A patch of alternating acidic and basic side chains is awkward to bind: every charge an antibody covers loses water and needs a partner in return. The target here, a DNA-binding helix-turn-helix protein from Eubacteriales, presented such a helix beside a glycine-containing turn and some hydrophobic surface.

Target: MALTIQERLKDLRVERGLTLGQLAEQTHLSKSALGSYEADDFKDISHYALIRLAKFYGVTADYLLGLA

Starting antibody Fv: VH: QVQLVQSGAEVKKPGSSVKVSCKASGYTFTDAVMSWVRQAPGQGLEYLGYIGLDVLVPNYNDKFKGRVTITADKSTSTAYMELSSLRSEDTAVYYCARRDVRPFRPQTEVWGQGTMVTVSS VL: DVVMTQSPLSLPVTLGQPASISCRSSQSLDDRVLQMHRYWFQQRPGQSPRRLIYKVSNRDSGVPDRFSGSGSGTDFTLKISRVEAEDVGVYYCMQILEGQYTFGQGTKLEIK

Predicted starting complex, target first:
Amino acid sequence: MALTIQERLKDLRVERGLTLGQLAEQTHLSKSALGSYEADDFKDISHYALIRLAKFYGVTADYLLGLA
Amino acid sequence: QVQLVQSGAEVKKPGSSVKVSCKASGYTFTDAVMSWVRQAPGQGLEYLGYIGLDVLVPNYNDKFKGRVTITADKSTSTAYMELSSLRSEDTAVYYCARRDVRPFRPQTEVWGQGTMVTVSS
Amino acid sequence: DVVMTQSPLSLPVTLGQPASISCRSSQSLDDRVLQMHRYWFQQRPGQSPRRLIYKVSNRDSGVPDRFSGSGSGTDFTLKISRVEAEDVGVYYCMQILEGQYTFGQGTKLEIK
């Protein structure tokens, strides 16, 4: 079963061994927002956050969105 | 193809420090996480920590309580592990290992040849 | 803290026969992504370790297809469909949880 956007974000963070706090410091996004993006029922992520996370993780936005 | 070459064997006295280097060649240095793992003679694998090679944020095994420092130098494609306050039980082969963190491609993990560190009085 | 328990610790196998090594985490995980971060390594005599399986069931590049991984919850398994002479060595499971890598004790596979 393909990973959801929430699961892909969590997978990328866990694989790099980052806490939400460390990710927040590196991306300049709030820790609470980052936690929300990884939550099971969260459906909205701003284009600002999406672009920043895609650049930080070195992946495409298409991958994060499940389109790739 | 990525290759990892580690610095040579070291003999150290208790209470001193050792710094092991791990030089990467081949692909882009920064697309990965570099891990450090040790193996005492006749024993299993024990994790020390790792560093993301792009953002240079280390994470450490809590067991070592500030005795380990992991760094990397992008300009020389080299990662370092320093272990301080050495004890005889720190005698082990120390390995670096690099894993690719980009999704949707065949994954590889490359290990260095190991560095024997012997701690004896 | 999390303990990874391998079974068996010693595994004598006849050439050409299947082999199975299991690993159990002491901590139950409710998170599908966290359960995915489970790995298998091989260390042949006198060599550096080599990763065989990443994220439960994916073979590393160059790993023969006779190696397979599976599992969920607290348990995951490495299987070798037909053991060959070059498979002699020690096999380690590993889990990444909260930035910590935890290895199992190792399973020594030998040809009997």

Antibody residues are marked HC (heavy chain) or LC (light chain) and numbered sequentially along each chain; unmarked residues are the target's. Initially, the LC faced the helix from Glu7 to Glu15, while the HC covered Arg16 and Gly17 and reached Gln26, Phe56 and Tyr63. All structures and binding changes came from computation, not measurement. Each variant was compared with the best design so far, called the reference.

## Variant 1

For HC Val33Glu, predicted binding moved neither up nor down. This CDR-H1 valine only grazed Arg16, whereas glutamate packed against it. Approaching a positive charge may merely have repaid the cost of desolvating the carboxylate.

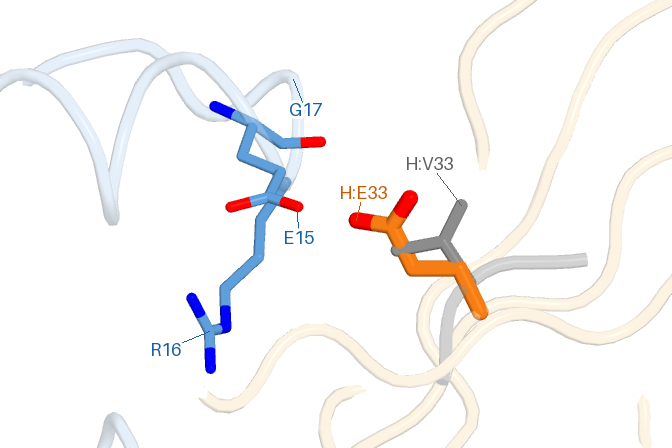
HC Val33Glu near Glu15, Arg16 and Gly17, with the old side chain gray, the new one orange and target residues blue. The close-ups each come from a single predicted structure, whose polar contacts are dashed; the discussion ignores those that don't recur across predictions.

## Variant 2

HC Val33Thr/LC Leu34Gly likely left complex formation unaffected, according to the model. Threonine settled against Arg16, while glycine gave up the leucine's marginal contact with Lys10 and Val14. The starting design remained the reference.

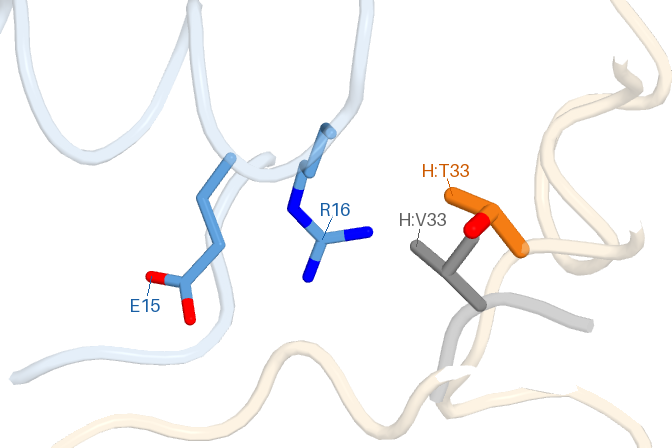
HC Val33Thr beside Glu15 and Arg16.

## Variant 3

Carrying LC Val33His/His37Lys, the modelled complex appeared less stable than the reference. In CDR-L1, the valine had rested against Glu7, Lys10 and Asp11, and the histidine had hydrogen-bonded to Asp11 and contacted Val14 and Glu15. The variant could not be placed reliably, so disruption of that fit was only a plausible explanation.

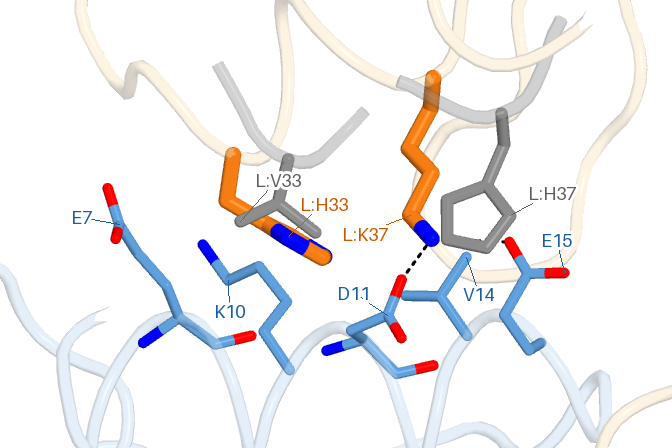
LC Val33His/His37Lys with Glu7, Lys10, Asp11, Val14 and Glu15.

## Variant 4

HC Phe104Met/LC Arg32Asn brought no shift in predicted binding. Methionine only brushed Thr60, where the CDR-H3 ring had packed against Tyr63 and Ala68, and asparagine dropped the salt bridge to Glu7. New HC contacts with Glu15, Gln22 and Gln26 may have compensated.

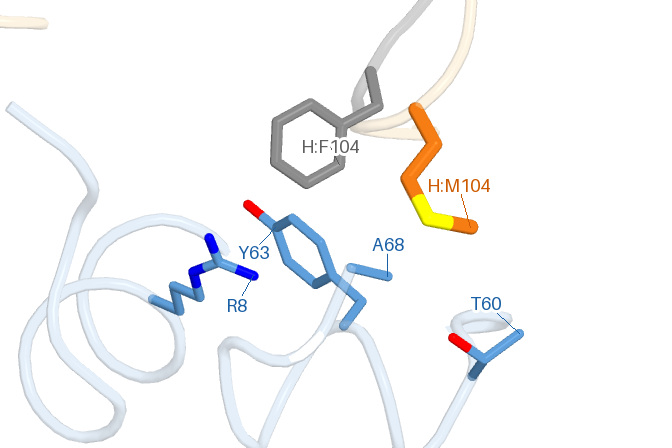
HC Phe104Met among Arg8, Thr60, Tyr63 and Ala68.

## Variant 5

HC Phe104Ser/LC Arg32Val was predicted to make little difference to complex formation. Neither new side chain held a target contact, and nothing was gained elsewhere. The aromatic packing and the Glu7 salt bridge therefore seemed dispensable.

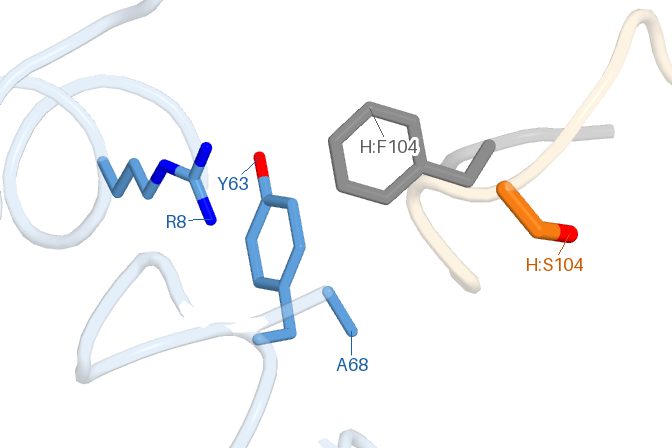
HC Phe104Ser with Arg8, Tyr63 and Ala68.

## Variant 6

With HC Val33Ile/Gly52Asn, the computed complex appeared far more stable, and this became the reference. The longer isoleucine packed against Arg16, and asparagine hydrogen-bonded to that residue's backbone from a CDR-H2 position that had made no steady contact. Gripping Arg16 in both ways probably helped, though this variant could not apportion the credit.

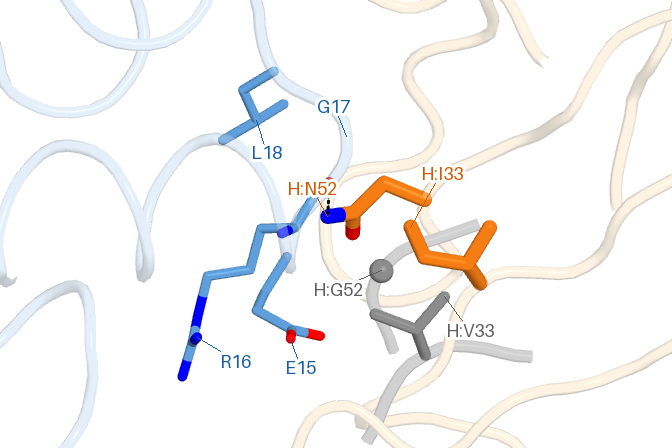
HC Val33Ile/Gly52Asn around Glu15, Arg16, Gly17 and Leu18.

## Variant 7

HC Val57His/LC Arg32Phe sent predicted binding sharply downward. Histidine gained a hydrogen bond to Gln22 but lost the valine's hydrophobic contact with Leu18. Phenylalanine only skimmed Leu3 and Glu7, giving up the arginine's bonds to Glu7 and the Ala2 backbone. Either replacement could have been responsible.

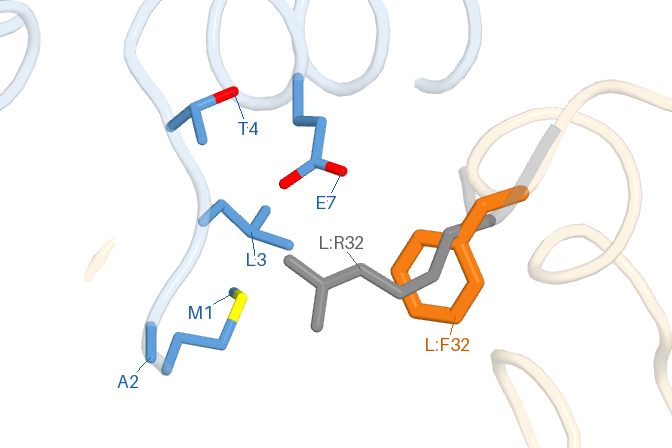
LC Arg32Phe near Ala2, Leu3 and Glu7.

## Variant 8

HC Ile33Thr was predicted to disfavor complex formation strongly. Threonine still lay against Arg16, but HC Arg99 lost a salt bridge to Glu15. Since threonine had earlier seemed comparable to valine, isoleucine's extra nonpolar bulk probably mattered, at least alongside HC Asn52.

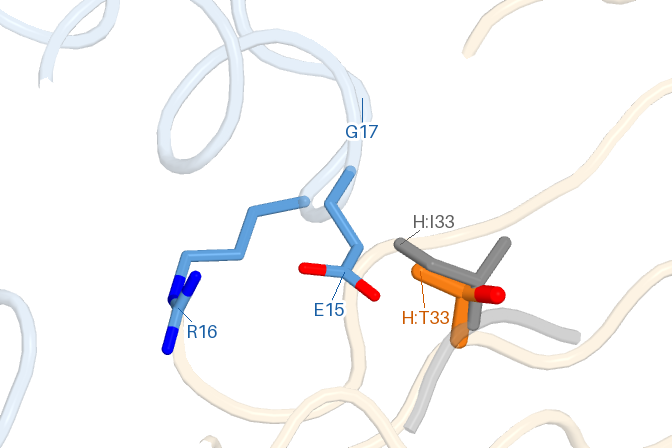
HC Ile33Thr beside Glu15, Arg16 and Gly17.

## Variant 9

Carrying LC Asp31Asn/Arg32Lys, the modelled complex appeared as stable as the reference, which was retained. Lysine preserved the salt bridge to Glu7. Asparagine lost the one to Lys10, but LC Glu98 picked it up, possibly covering the loss.

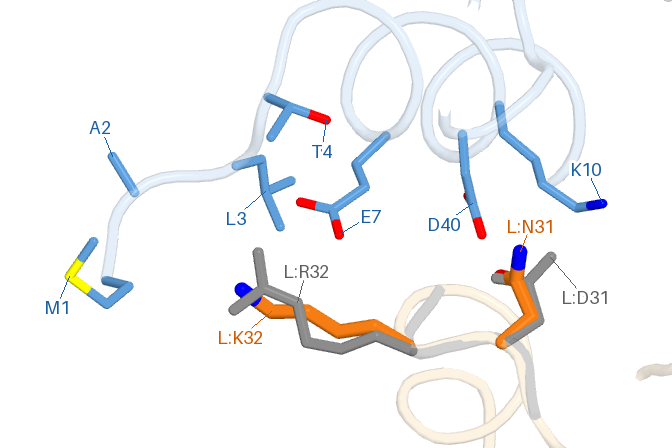
LC Asp31Asn/Arg32Lys with Ala2, Leu3, Glu7 and Lys10.

## Variant 10

For HC Val101Tyr, predicted binding moved upward, and the replacement was carried forward. Valine had scarcely reached Glu15 and Arg16 from CDR-H3; tyrosine packed against both, and HC Gln107 gained a hydrogen bond to Glu15. A broad ring can cover the aliphatic stems of charged residues while leaving their tips solvated, which may explain the gain.

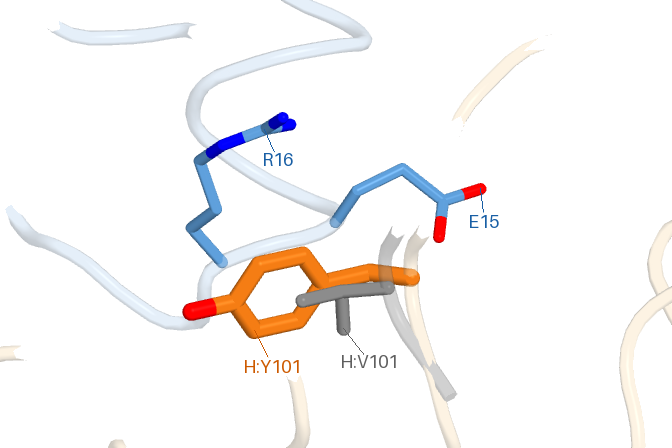
HC Val101Tyr beside Glu15 and Arg16.

## Variant 11

In the model, HC Val55Thr/LC Asp31Met strongly disfavored complex formation. Threonine kept the contact with Gln26 but lost Phe56, and nearby HC Val57 came off Leu18. Methionine still touched Lys10 but could not pair with its charge. Both lost packing and lost charge pairing may have contributed.

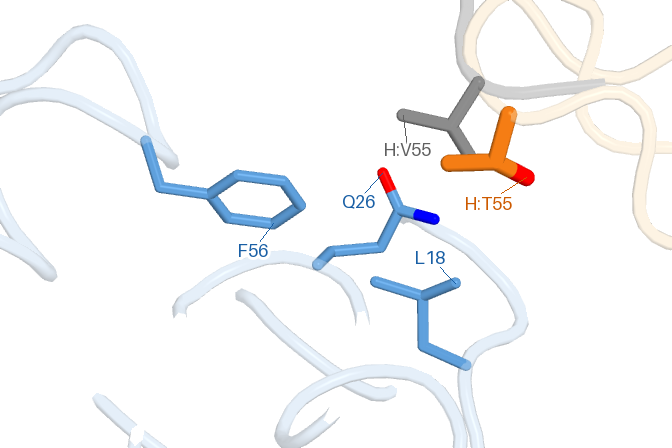
HC Val55Thr with Leu18, Gln26 and Phe56.

## Variant 12

With HC Tyr50Thr/Asn52Tyr, the predicted complex appeared far less stable than the reference. The new tyrosine hydrogen-bonded to Arg16 and packed against it, Leu18 and Phe56. However, threonine lost the old tyrosine's bond to the Gly17 backbone, HC Val55 left Phe56, and HC Asn59 lost its bond to Gln22. Added packing apparently could not replace the original network.

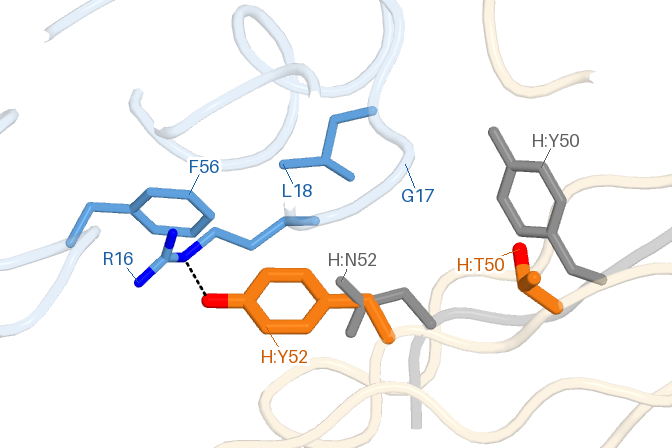
HC Tyr50Thr/Asn52Tyr around Arg16, Gly17, Leu18 and Phe56.

## Variant 13

HC Tyr101Arg/Pro103Gln moved predicted binding downward. Arginine put a positive charge near Arg16, where the ring had packed, and glutamine traded the proline's contact with Val59 for a glancing one with Gly58. The antibody shifted, and despite a new bond to the backbone of target Lys55, HC Tyr50 and HC Asn52 lost their original backbone bonds. Repulsion plausibly contributed.

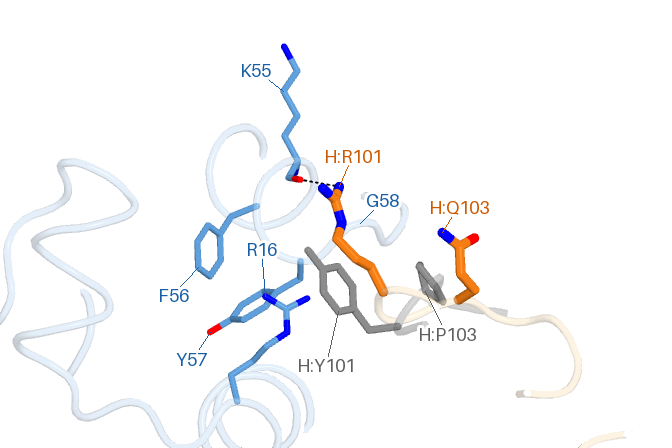
HC Tyr101Arg/Pro103Gln near target Arg16, Lys55 and Gly58, with the old binder laid onto the new pose.

## Variant 14

HC Pro58Ala/LC Gly99Ala likely favored complex formation, by the prediction, and both replacements joined the reference. The HC alanine grazed Gln22 as proline had, and the CDR-L3 alanine just reached Thr19. HC Phe104 gained packing against Val59, and LC Arg32 against Glu7, but the replaced residues' own contacts did not explain the improvement.

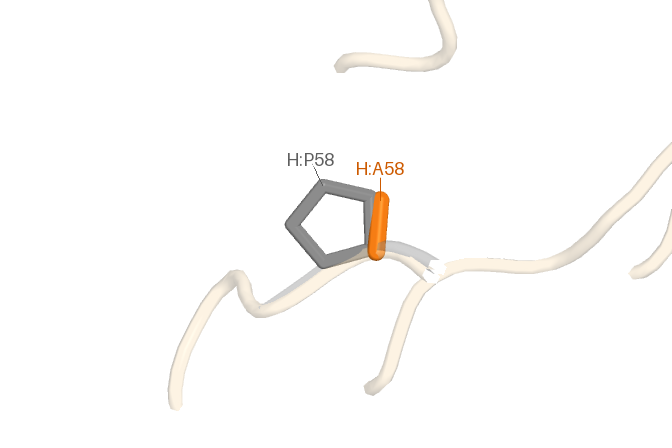
HC Pro58Ala, with no target residue close enough to draw.

## Variant 15

Carrying LC Arg32Phe, the computed complex appeared as stable as the reference, so arginine stayed. The ring packed against Leu3 and Glu7 in place of the polar bonds to Ala2 and Glu7. This tolerance pointed to HC Val57His as the likelier problem in variant 7, although the background had changed.

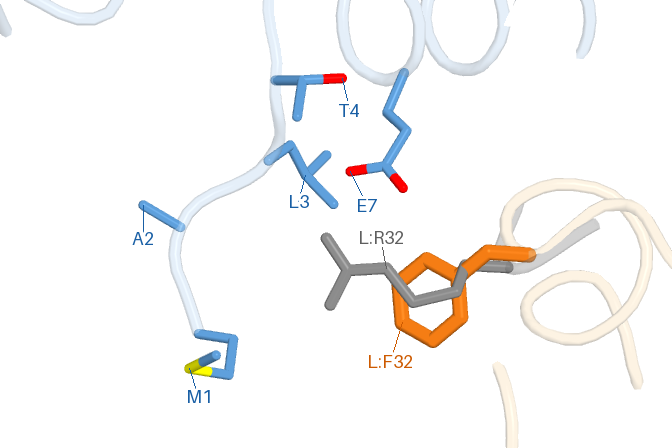
LC Arg32Phe with Met1, Ala2, Leu3 and Glu7.

## Variant 16

For HC Ile33Pro/Tyr101Ser, predicted binding fell steeply. Serine hydrogen-bonded to Glu15, but neither position packed against Arg16 any longer, and CDR-H3 lost contact with Val59. The new bonds seemed a poor exchange for that packing, and proline may also have strained CDR-H1.

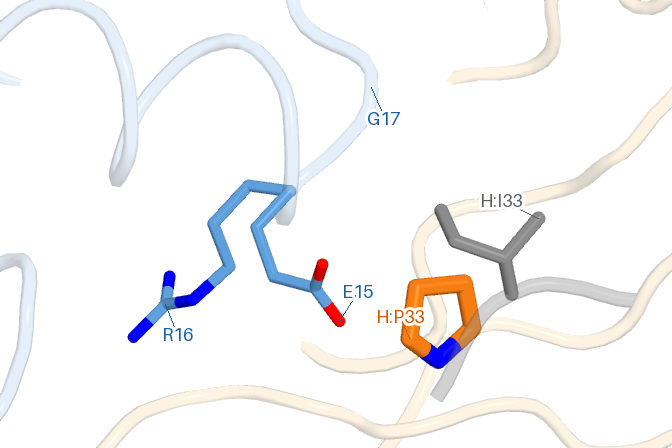
HC Ile33Pro near Glu15, Arg16 and Gly17.

## The resulting design

The best design was variant 14, carrying HC Val33Ile/Gly52Asn/Pro58Ala/Val101Tyr and LC Gly99Ala. It was predicted to bind far better than the start, with a confidently modelled interface.

Final sequence: VH: QVQLVQSGAEVKKPGSSVKVSCKASGYTFTDAIMSWVRQAPGQGLEYLGYINLDVLVANYNDKFKGRVTITADKSTSTAYMELSSLRSEDTAVYYCARRDYRPFRPQTEVWGQGTMVTVSS VL: DVVMTQSPLSLPVTLGQPASISCRSSQSLDDRVLQMHRYWFQQRPGQSPRRLIYKVSNRDSGVPDRFSGSGSGTDFTLKISRVEAEDVGVYYCMQILEAQYTFGQGTKLEIK

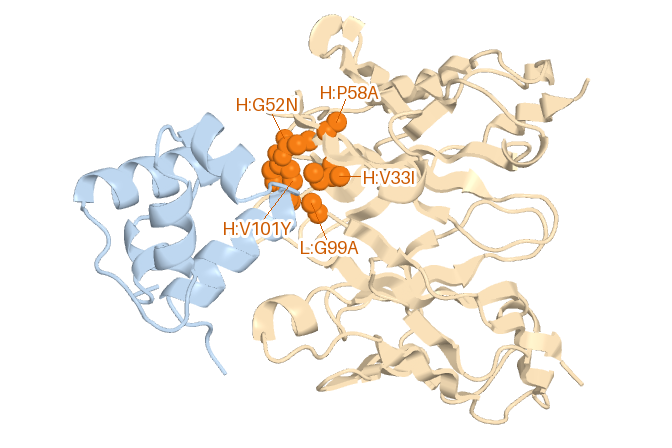
The final complex, with the target pale blue, the binder pale orange and side chains that differ from the start as orange spheres.

The predictions favored a binder centered on Glu15, Arg16 and Gly17, with isoleucine at HC 33 and tyrosine at HC 101 packing against the charged residues while HC Tyr50, HC Asn52, HC Asn59 and HC Arg99 bonded to the backbone. Beside these, compact nonpolar residues at HC 55 and HC 57 appeared to suit Phe56 and Leu18. The alanines at HC 58 and LC 99 were favored as a pair, for unclear reasons.

Along the charged helix, the predictions supported keeping LC Val33 and LC His37, plus an acidic partner for Lys10. LC Lys55 paired with Asp11 and Glu15 but was never varied, whereas LC 32 and HC 104 seemed to tolerate quite different side chains. The changes to avoid, mostly inferred from paired replacements, were smaller or polar substitutes in the HC packing positions, positive charge beside Arg16, and giving up backbone hydrogen bonds at the turn in exchange for bulk.